# Substitutions at the interface of a minibinder and ribosomal protein L29

The target, 50S ribosomal protein L29 from Acetobacterium: MNELSKLNDVELKNKLASLKEDLEDVENERSFIFKQSGMHVSSGKIVAQMEEFDAEIKKLNKSITECDEEINGRNR

The starting design, an 80-residue minibinder: PSEEEIKEAGFRLIFLISERFQPYIDRPGEPEARAFFSAAVTVAEAAIRYIERNAPDNPELKEIVEILRQIARRHERLLQ

Backbone model:
């Protein structure tokens, strides 16, 4: 039984909305840092940070999918 | 400081917060993580206030303010 099953319907929908908001924020942050990177920071640190953003985005997409599946399972 | 110096400092602040956030993303309840989230909110909000007082109409600085607001919001959620 996963952790999502402990949330009521309102809590689950709020978590999904929060995850989608987090995804958008991470994507904006990634884009901002990438386009500004030629100004100030060594390419090695930028590459490492882009890899961390990509990993975080992957985790967020997986969590969003899990929330969507839990919501759909409850309703149908 | 000039608007260009403010822009450079803003970028470096955003990058620093992003870099230091990564170790805490999977451990948000730990005391060190909570201390980091709280400090990040405080500094981001201070930077936003400074930019809005001193260079409110600079579009590049408005972008920095937008990113800082997103950072503060996310870190605050982790503190709840």
């Amino acid at each position: 039984m996963n952790e999502l099953s402990k949330l009521n319907d309102v809590e689950l929908k709020n978590k999904l909305a929060s995850l989608k908001e987090d995804l958008e924020d991470v994507e904006n942050e990634r884009s901002f840092i990438f386009k500004q990177s030629g100004m100030h920071v060594s390419s090695g640190k930028i590459v490492a940070q882009m890899e961390e953003f990509d990993a975080e985005i992957k985790k967020l997409n997986k969590s969003i999918t899990e929330c969507d599946e839990e919501i759909n399972g409850r309703n149908r | 400081p000039s608007e260009e110096e403010i822009k450079e400092a803003g970028f470096r602040l955003i990058f620093l917060i992003s870099e230091r956030f990564q170790p805490y993303i999977d451990r948000p309840g730990e005391p060190e993580a909570r201390a980091f989230f709280s400090a990040a909110v405080t500094v981001a909000e201070a930077a936003i206030r400074y930019i809005e007082r001193n260079a409110p109409d600079n579009p590049e600085l408005k972008e920095i303010v937008e990113i800082l607001r997103q950072i503060a919001r996310r870190h605050e959620r982790l503190l709840q």

The site lay along the target's helices, where a hydrophobic patch around Phe32 and Ile33 adjoined an acidic stretch made up of Glu21, Asp22, Asp25 and Glu29. The binder's first helix covered the patch and ran past target Lys45, Gln49 and Glu52. Its third helix met target Phe32 and continued along the acidic stretch.

All structures here were computer models of the two proteins together, and all binding outcomes were predicted from them, not measured. Each variant was made from and compared with the working design, meaning the best one so far, initially the starting sequence.

## The first helix around target His40 and Lys45

The first variant carried F15R. Binder Phe15, in the first helix, rested against target Ile33, Val41, Lys45, Ile46 and Gln49. Predicted affinity was lower, and the substitution was dropped. No reliable complex emerged, but a positive charge probably suited neither the hydrophobic neighbors nor target Lys45.

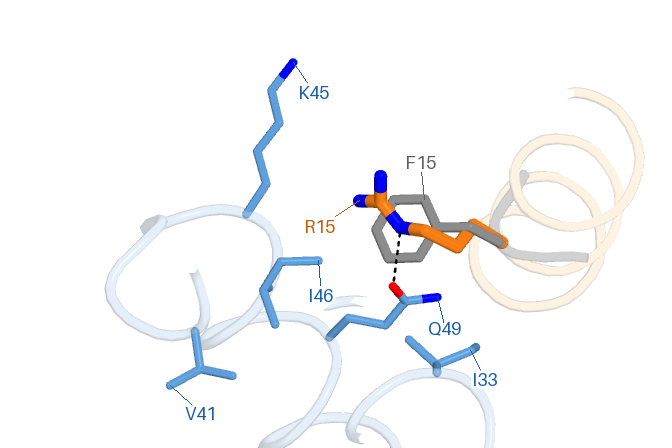
F15R, with the old side chain in gray, the new one in orange, and target Ile33, Val41, Lys45, Ile46 and Gln49 in blue. The close-ups each come from a single predicted structure, whose polar contacts are dashed; the description keeps to bonds found in a majority of the models.

Earlier in the same helix, E8H replaced a glutamate that leaned on target His40. The substitution was expected neither to help nor to hurt, and it was not kept. The new histidine touched the same residue, suggesting that this contact did not need a negative charge.

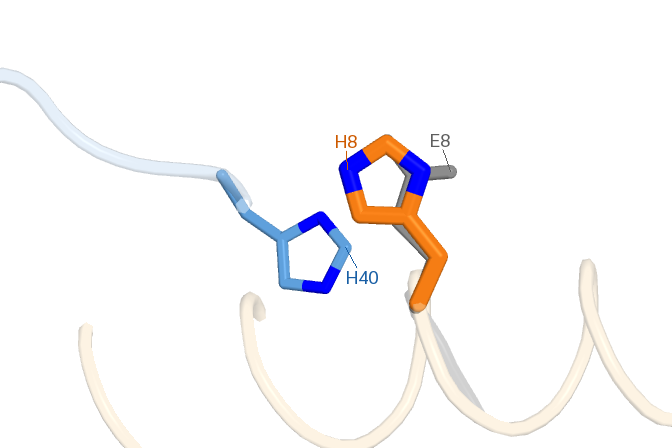
E8H beside target His40.

E19V put a small hydrophobic side chain in place of binder Glu19, the salt-bridge partner of target Lys45. Predicted affinity stayed about level, so Glu19 remained. Val19 lay against target Gln49, while binder Glu8 lost target His40 and binder Phe11 lost both His40 and Val41. Exposed salt bridges compete with water, which may explain why this one seemed dispensable.

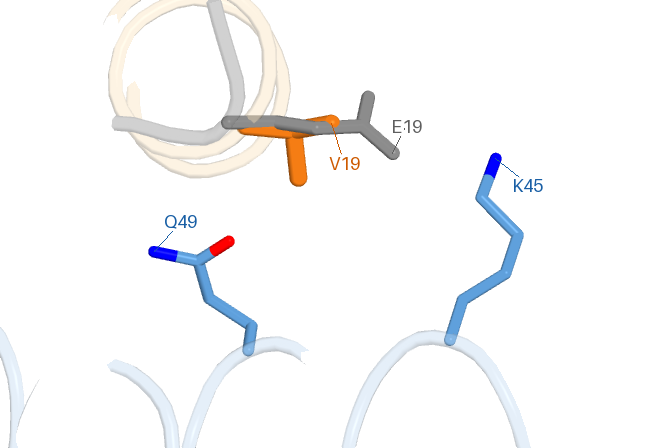
E19V with target Lys45 and Gln49.

The next variant paired F15R, at the ring lying between target Ile33 and Ile46, with K62R, at a third-helix position with no lasting target contact. The pair was expected to hurt and was discarded. Arg15 still touched target Ile33 and Ile46 and hydrogen-bonded to Gln49, but no longer met Val41 or Lys45. Binder Arg62 stayed free of the target, and binder Glu8 and Phe11 lost their contacts around target His40. Since F15R alone had also lowered predicted affinity, it was the likelier cause.

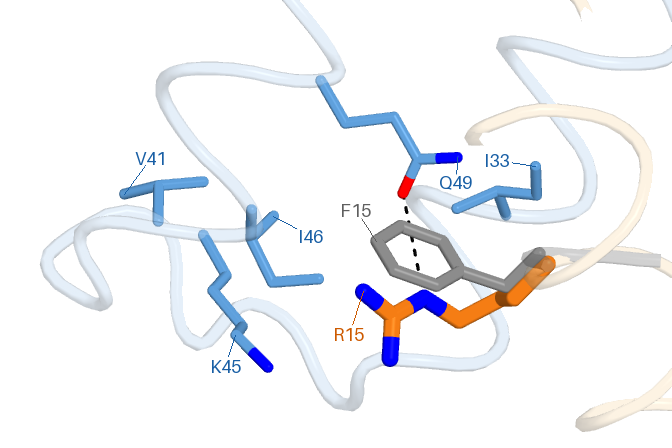
F15R among target Ile33, Val41, Lys45, Ile46 and Gln49.

## The acidic stretch and the hydrophobic patch

Near the end of the third helix, binder Arg77 formed salt bridges with target Glu21 and Asp22, and R77N made it short and neutral. Predicted affinity hardly moved, and the working design stood. Asn77 made no persistent contact, so the arginine's bridges apparently brought little net benefit.

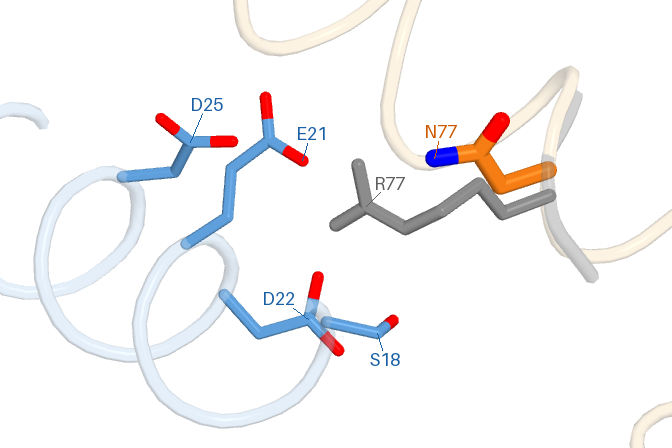
R77N facing target Ser18, Glu21, Asp22 and Asp25.

F15W enlarged the binder ring that sat among target Ile33, Val41, Lys45, Ile46 and Gln49. The prediction was essentially unchanged, and Phe15 was retained. Trp15 reached all those neighbors except Ile46. Binder Glu8 gained a hydrogen bond to target His40, while binder Glu19 lost its salt bridge. Another aromatic ring seemed able to do much the same job.

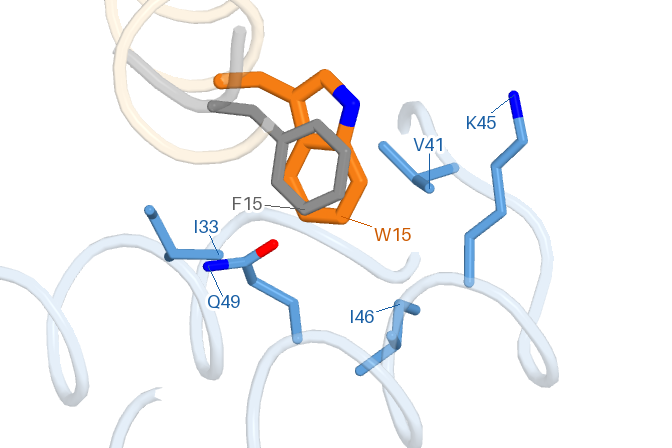
F15W against target Ile33, Val41, Lys45, Ile46 and Gln49.

E8Y and F15S came together, placing a ring where binder Glu8 met target His40 and a small polar group where Phe15 covered target Ile33 and its neighbors. Predicted affinity was far lower, and neither was kept. The binder could not be placed with confidence. Loss of the ring's packing at position 15 was a plausible cause, although the tyrosine may have contributed.

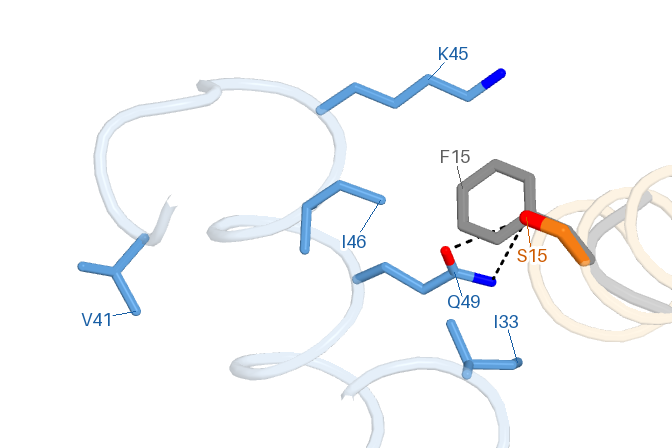
F15S with target Ile33, Val41, Lys45, Ile46 and Gln49.

Another variant combined F11Y in the first helix with E63D in the third. Binder Phe11 touched target Phe32, Ile33, Gln36, His40 and Val41, while binder Glu63 lay on target Phe32 and formed a salt bridge with Lys35. Together they were expected to hurt, so both were set aside. Tyr11 lost target Ile33 and Val41, and Asp63 held no stable contact, though binder Glu8 gained a hydrogen bond to target His40. The added hydroxyl may have shifted the ring, or the shorter acid may have fallen out of reach.

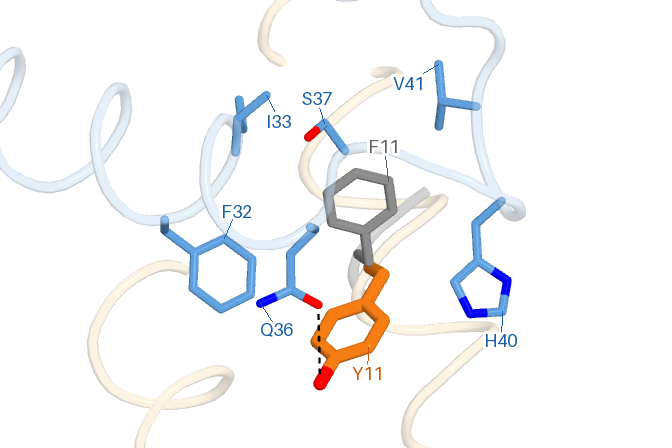
F11Y near target Phe32, Ile33, Gln36, Ser37, His40 and Val41.

## Along the length of the first helix

E4R reversed the charge of binder Glu4, which only grazed target Met39. This made no appreciable difference to predicted affinity and was not adopted. Arg4 found no regular partner, as might be expected at the fringe of an interface.

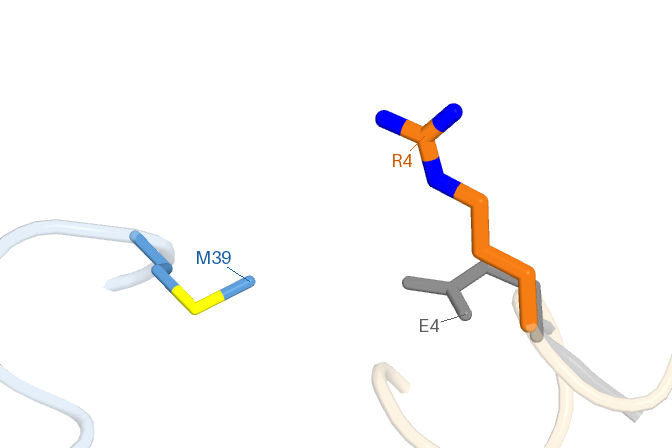
E4R near target Met39.

F15M offered a flexible hydrophobic chain to the target surface around Ile33, Val41 and Ile46, in place of the binder's phenyl ring. It was expected to hurt badly and was rejected. Modeling gave no dependable arrangement to inspect. Taken with the other substitutions at this position, the result suggested that hydrophobicity was not enough and that a broad, flat ring mattered.

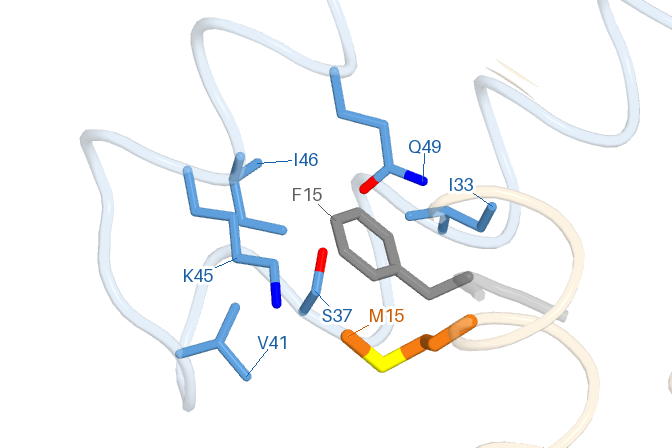
F15M among target Ile33, Ser37, Val41, Lys45, Ile46 and Gln49.

Toward the end of the helix, Q22F replaced a glutamine resting on target Glu52. Predicted affinity was about the same, leaving the starting sequence as the working design. Phe22 spread across target Gln49, Glu52, Phe53 and Glu56, and binder Arg74 switched its salt bridge from target Glu56 to Glu29. The cost of covering polar groups may have canceled the extra packing.

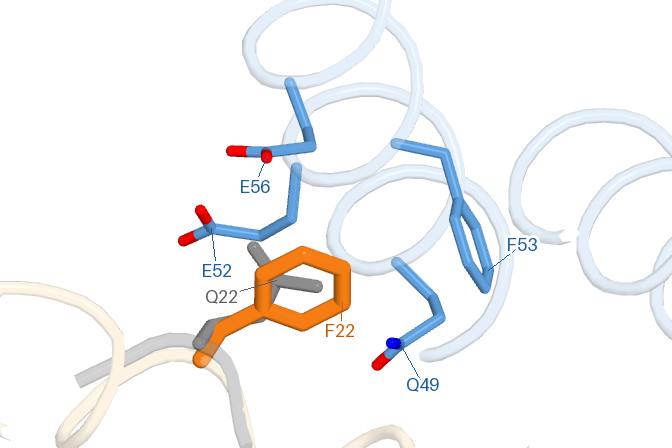
Q22F with target Gln49, Glu52, Phe53 and Glu56.

## The third helix and the surface around target Glu52

R77K kept the positive charge with which binder Arg77 engaged target Glu21 and Asp22, but changed its shape. Predicted affinity was far higher, and this variant became the working design. Lys77 preserved the salt bridges and added hydrogen bonds to the side chain and backbone of target Ser18. Nearby, binder Arg74 gained packing against target Val26 and a salt bridge with Glu29. Since arginine had done no better than asparagine, the benefit probably came from how lysine's compact charged tip fitted, beyond charge alone.

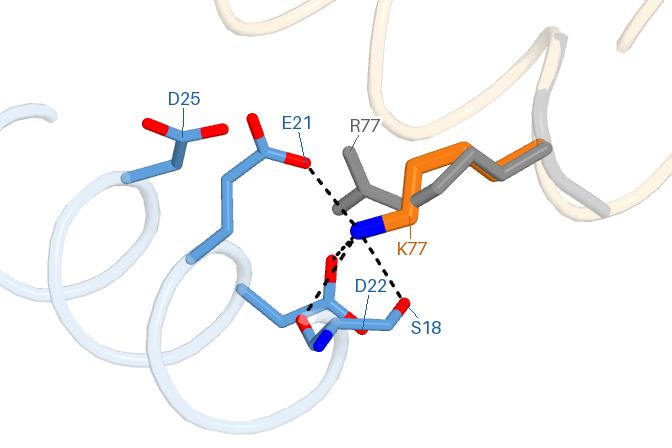
R77K facing target Ser18, Glu21, Asp22 and Asp25.

With Lys77 in place, I64T and Q70K were made together in the third helix. Binder Ile64 sat on target Phe32, while binder Gln70 touched target Asp25 and hydrogen-bonded to Asn28. The expected effect was neutral, and the pair was not carried forward. Lys70 lay against both residues, trading the hydrogen bond for a salt bridge to Asp25. Thr64 only brushed target Phe32, and binder Phe11 left that residue and picked up target Ser37. Gains and losses may have balanced.

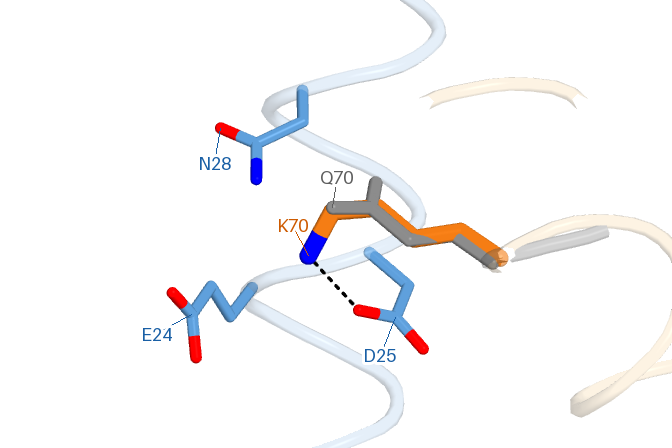
Q70K beside target Glu24, Asp25 and Asn28.

Q22F was then applied to the Lys77 design, where binder Gln22 still met target Glu52. Predicted affinity showed little change, so the glutamine stayed. The ring contacted target Gln49, Glu52 and Phe53, and the backbone of binder Ser18 hydrogen-bonded to target Gln49. Binder Phe11 lost target Ile33, however, which perhaps offset these additions.

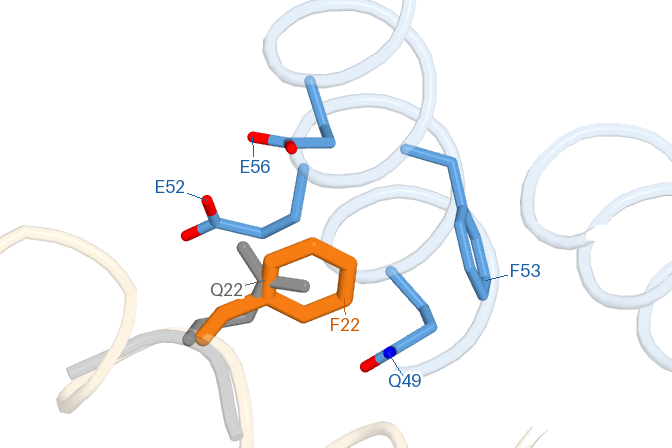
Q22F alongside target Gln49, Glu52, Phe53 and Glu56.

R74G and K77M each removed a positive charge from the binder. Arg74 lay against target Asp22 and Val26 and bridged to Glu29 and Glu56, while Lys77 held target Ser18, Glu21 and Asp22. Much lower predicted affinity ruled this variant out. No trustworthy complex was obtained, but neither new residue could form salt bridges, and glycine tends to destabilize helices. The share of each substitution remained unknown.

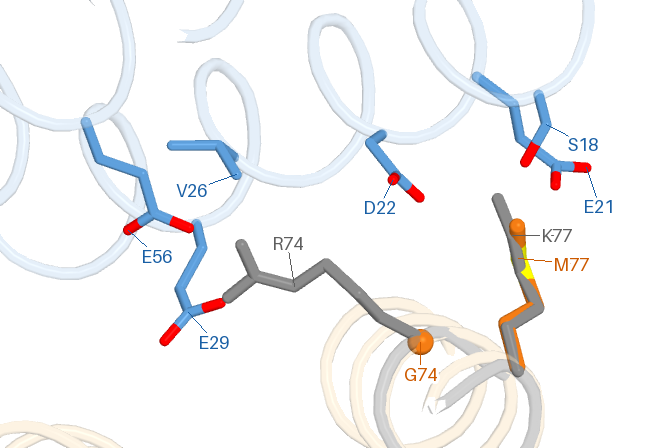
R74G and K77M laid onto the earlier design's pose, with target Ser18, Glu21, Asp22, Val26, Glu29 and Glu56.

## Both helices, from target Phe32 outward

I14Y and I64V changed the binder's two helices where they shared the hydrophobic patch. Ile14 touched target Phe32 and Ile33, and Ile64 touched Phe32. The combination was expected to hurt greatly and was abandoned. The binder's placement was uncertain, so the cause could only be guessed: a bulky tyrosine may have crowded the interface, or valine may have loosened the packing.

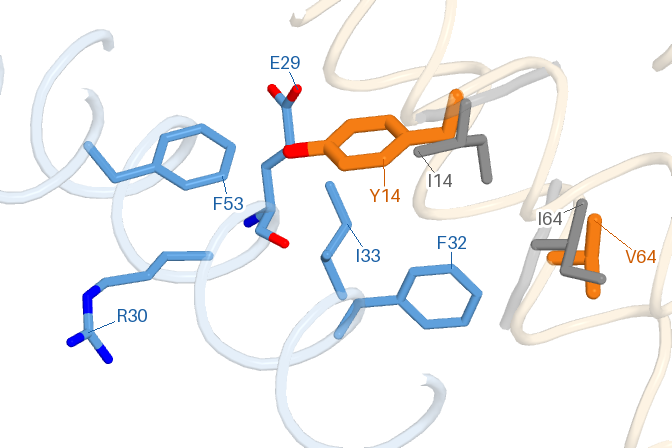
I14Y and I64V laid onto the earlier design's pose, with target Glu29, Arg30, Phe32, Ile33 and Phe53.

I64T and V65A altered adjacent third-helix residues, of which Ile64 rested on target Phe32 and Val65 had no consistent target contact. The pair was expected to help, and both joined Lys77 in the working design. Thr64 still lay on Phe32, Ala65 remained out of contact, and binder Phe11 lost its contact with Phe32. These changes did not explain the gain, and neither substitution was tested alone.

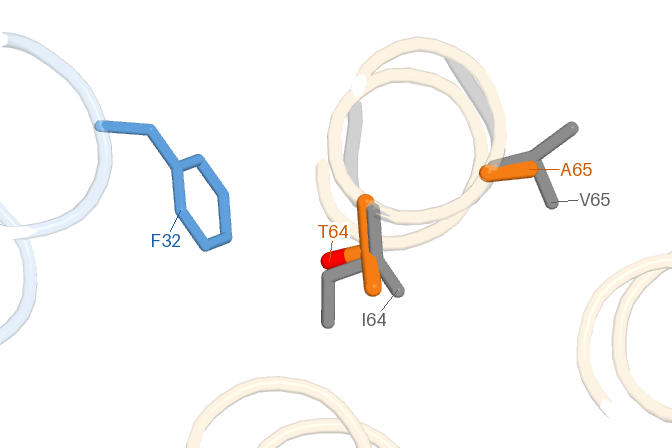
I64T and V65A near target Phe32.

On this new background, Q22F once more replaced the binder glutamine lying against target Glu52. Predicted affinity held roughly steady, and the substitution was left out. Phe22 covered target Gln49, Glu52, Phe53 and Glu56, and binder Ser18 gained a hydrogen bond to target Gln49. This largely polar surface appeared to offer little reward for a hydrophobic ring.

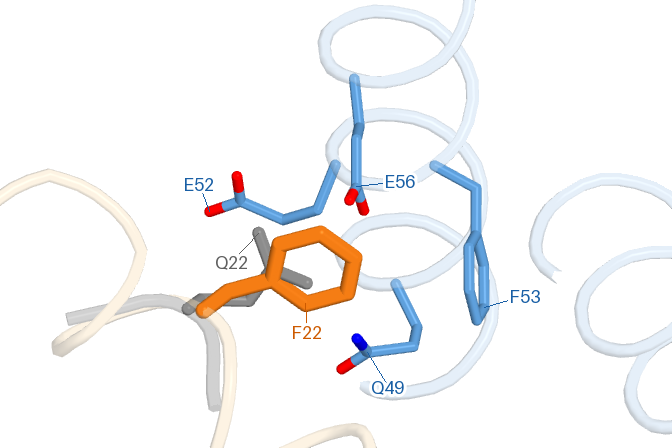
Q22F opposite target Gln49, Glu52, Phe53 and Glu56.

Q70M and I71M placed methionines along the third helix. Binder Gln70 touched target Asp25 and hydrogen-bonded to Asn28, while binder Ile71 leaned on target Glu29. Predicted affinity came out far lower, and the working design was kept. Both methionines met target Glu29, and Met70 also touched Asp25, but the bond to Asn28 was gone. Binder Arg74 lost its packing against target Asp22 and Val26, although binder Ser18 gained a hydrogen bond to target Gln49. Flexible nonpolar chains may have disturbed the polar network along the acidic stretch.

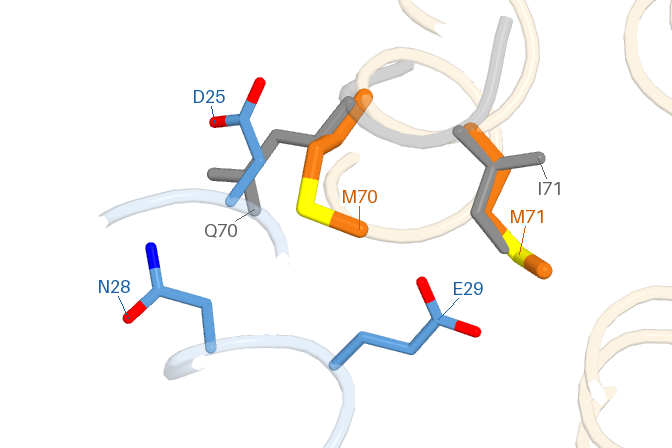
Q70M and I71M with target Asp25, Asn28 and Glu29.

## The interface as a whole

The best design overall carried I64T, V65A and R77K, and its predicted affinity was far higher than that of the starting design. Its interface was modeled with confidence.

Its sequence: PSEEEIKEAGFRLIFLISERFQPYIDRPGEPEARAFFSAAVTVAEAAIRYIERNAPDNPELKETAEILRQIARRHEKLLQ

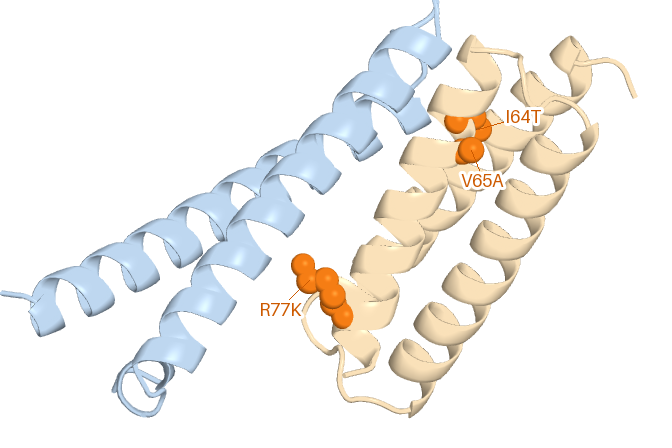
The whole final complex, with the target in pale blue, the binder in pale orange, and side chains that differ from the start as orange spheres.

Over the target's hydrophobic patch, the predictions favored a binder presenting Phe11, Ile14 and, most clearly, an aromatic ring at position 15. Phenylalanine or tryptophan served there, whereas arginine and methionine were disfavored. Binder Glu63, Thr64 and Ile67 surrounded target Phe32, with threonine favored when accompanied by Ala65.

Along the acidic stretch, the predictions favored lysine at binder position 77, alongside the positive charges of Arg73 and Arg74, a polar residue at 70 and isoleucine at 71. They argued against removing the charges at 74 and 77 together, against methionines at both 70 and 71, and against the pairs F11Y with E63D and I14Y with I64V. The single substitutions at binder positions 4, 8, 19 and 22 mattered little, even when they broadened the contact. Predicted affinity for this target seemed to depend most on aromatic packing beside its Ile33 and on well-fitted positive side chains against its acidic residues.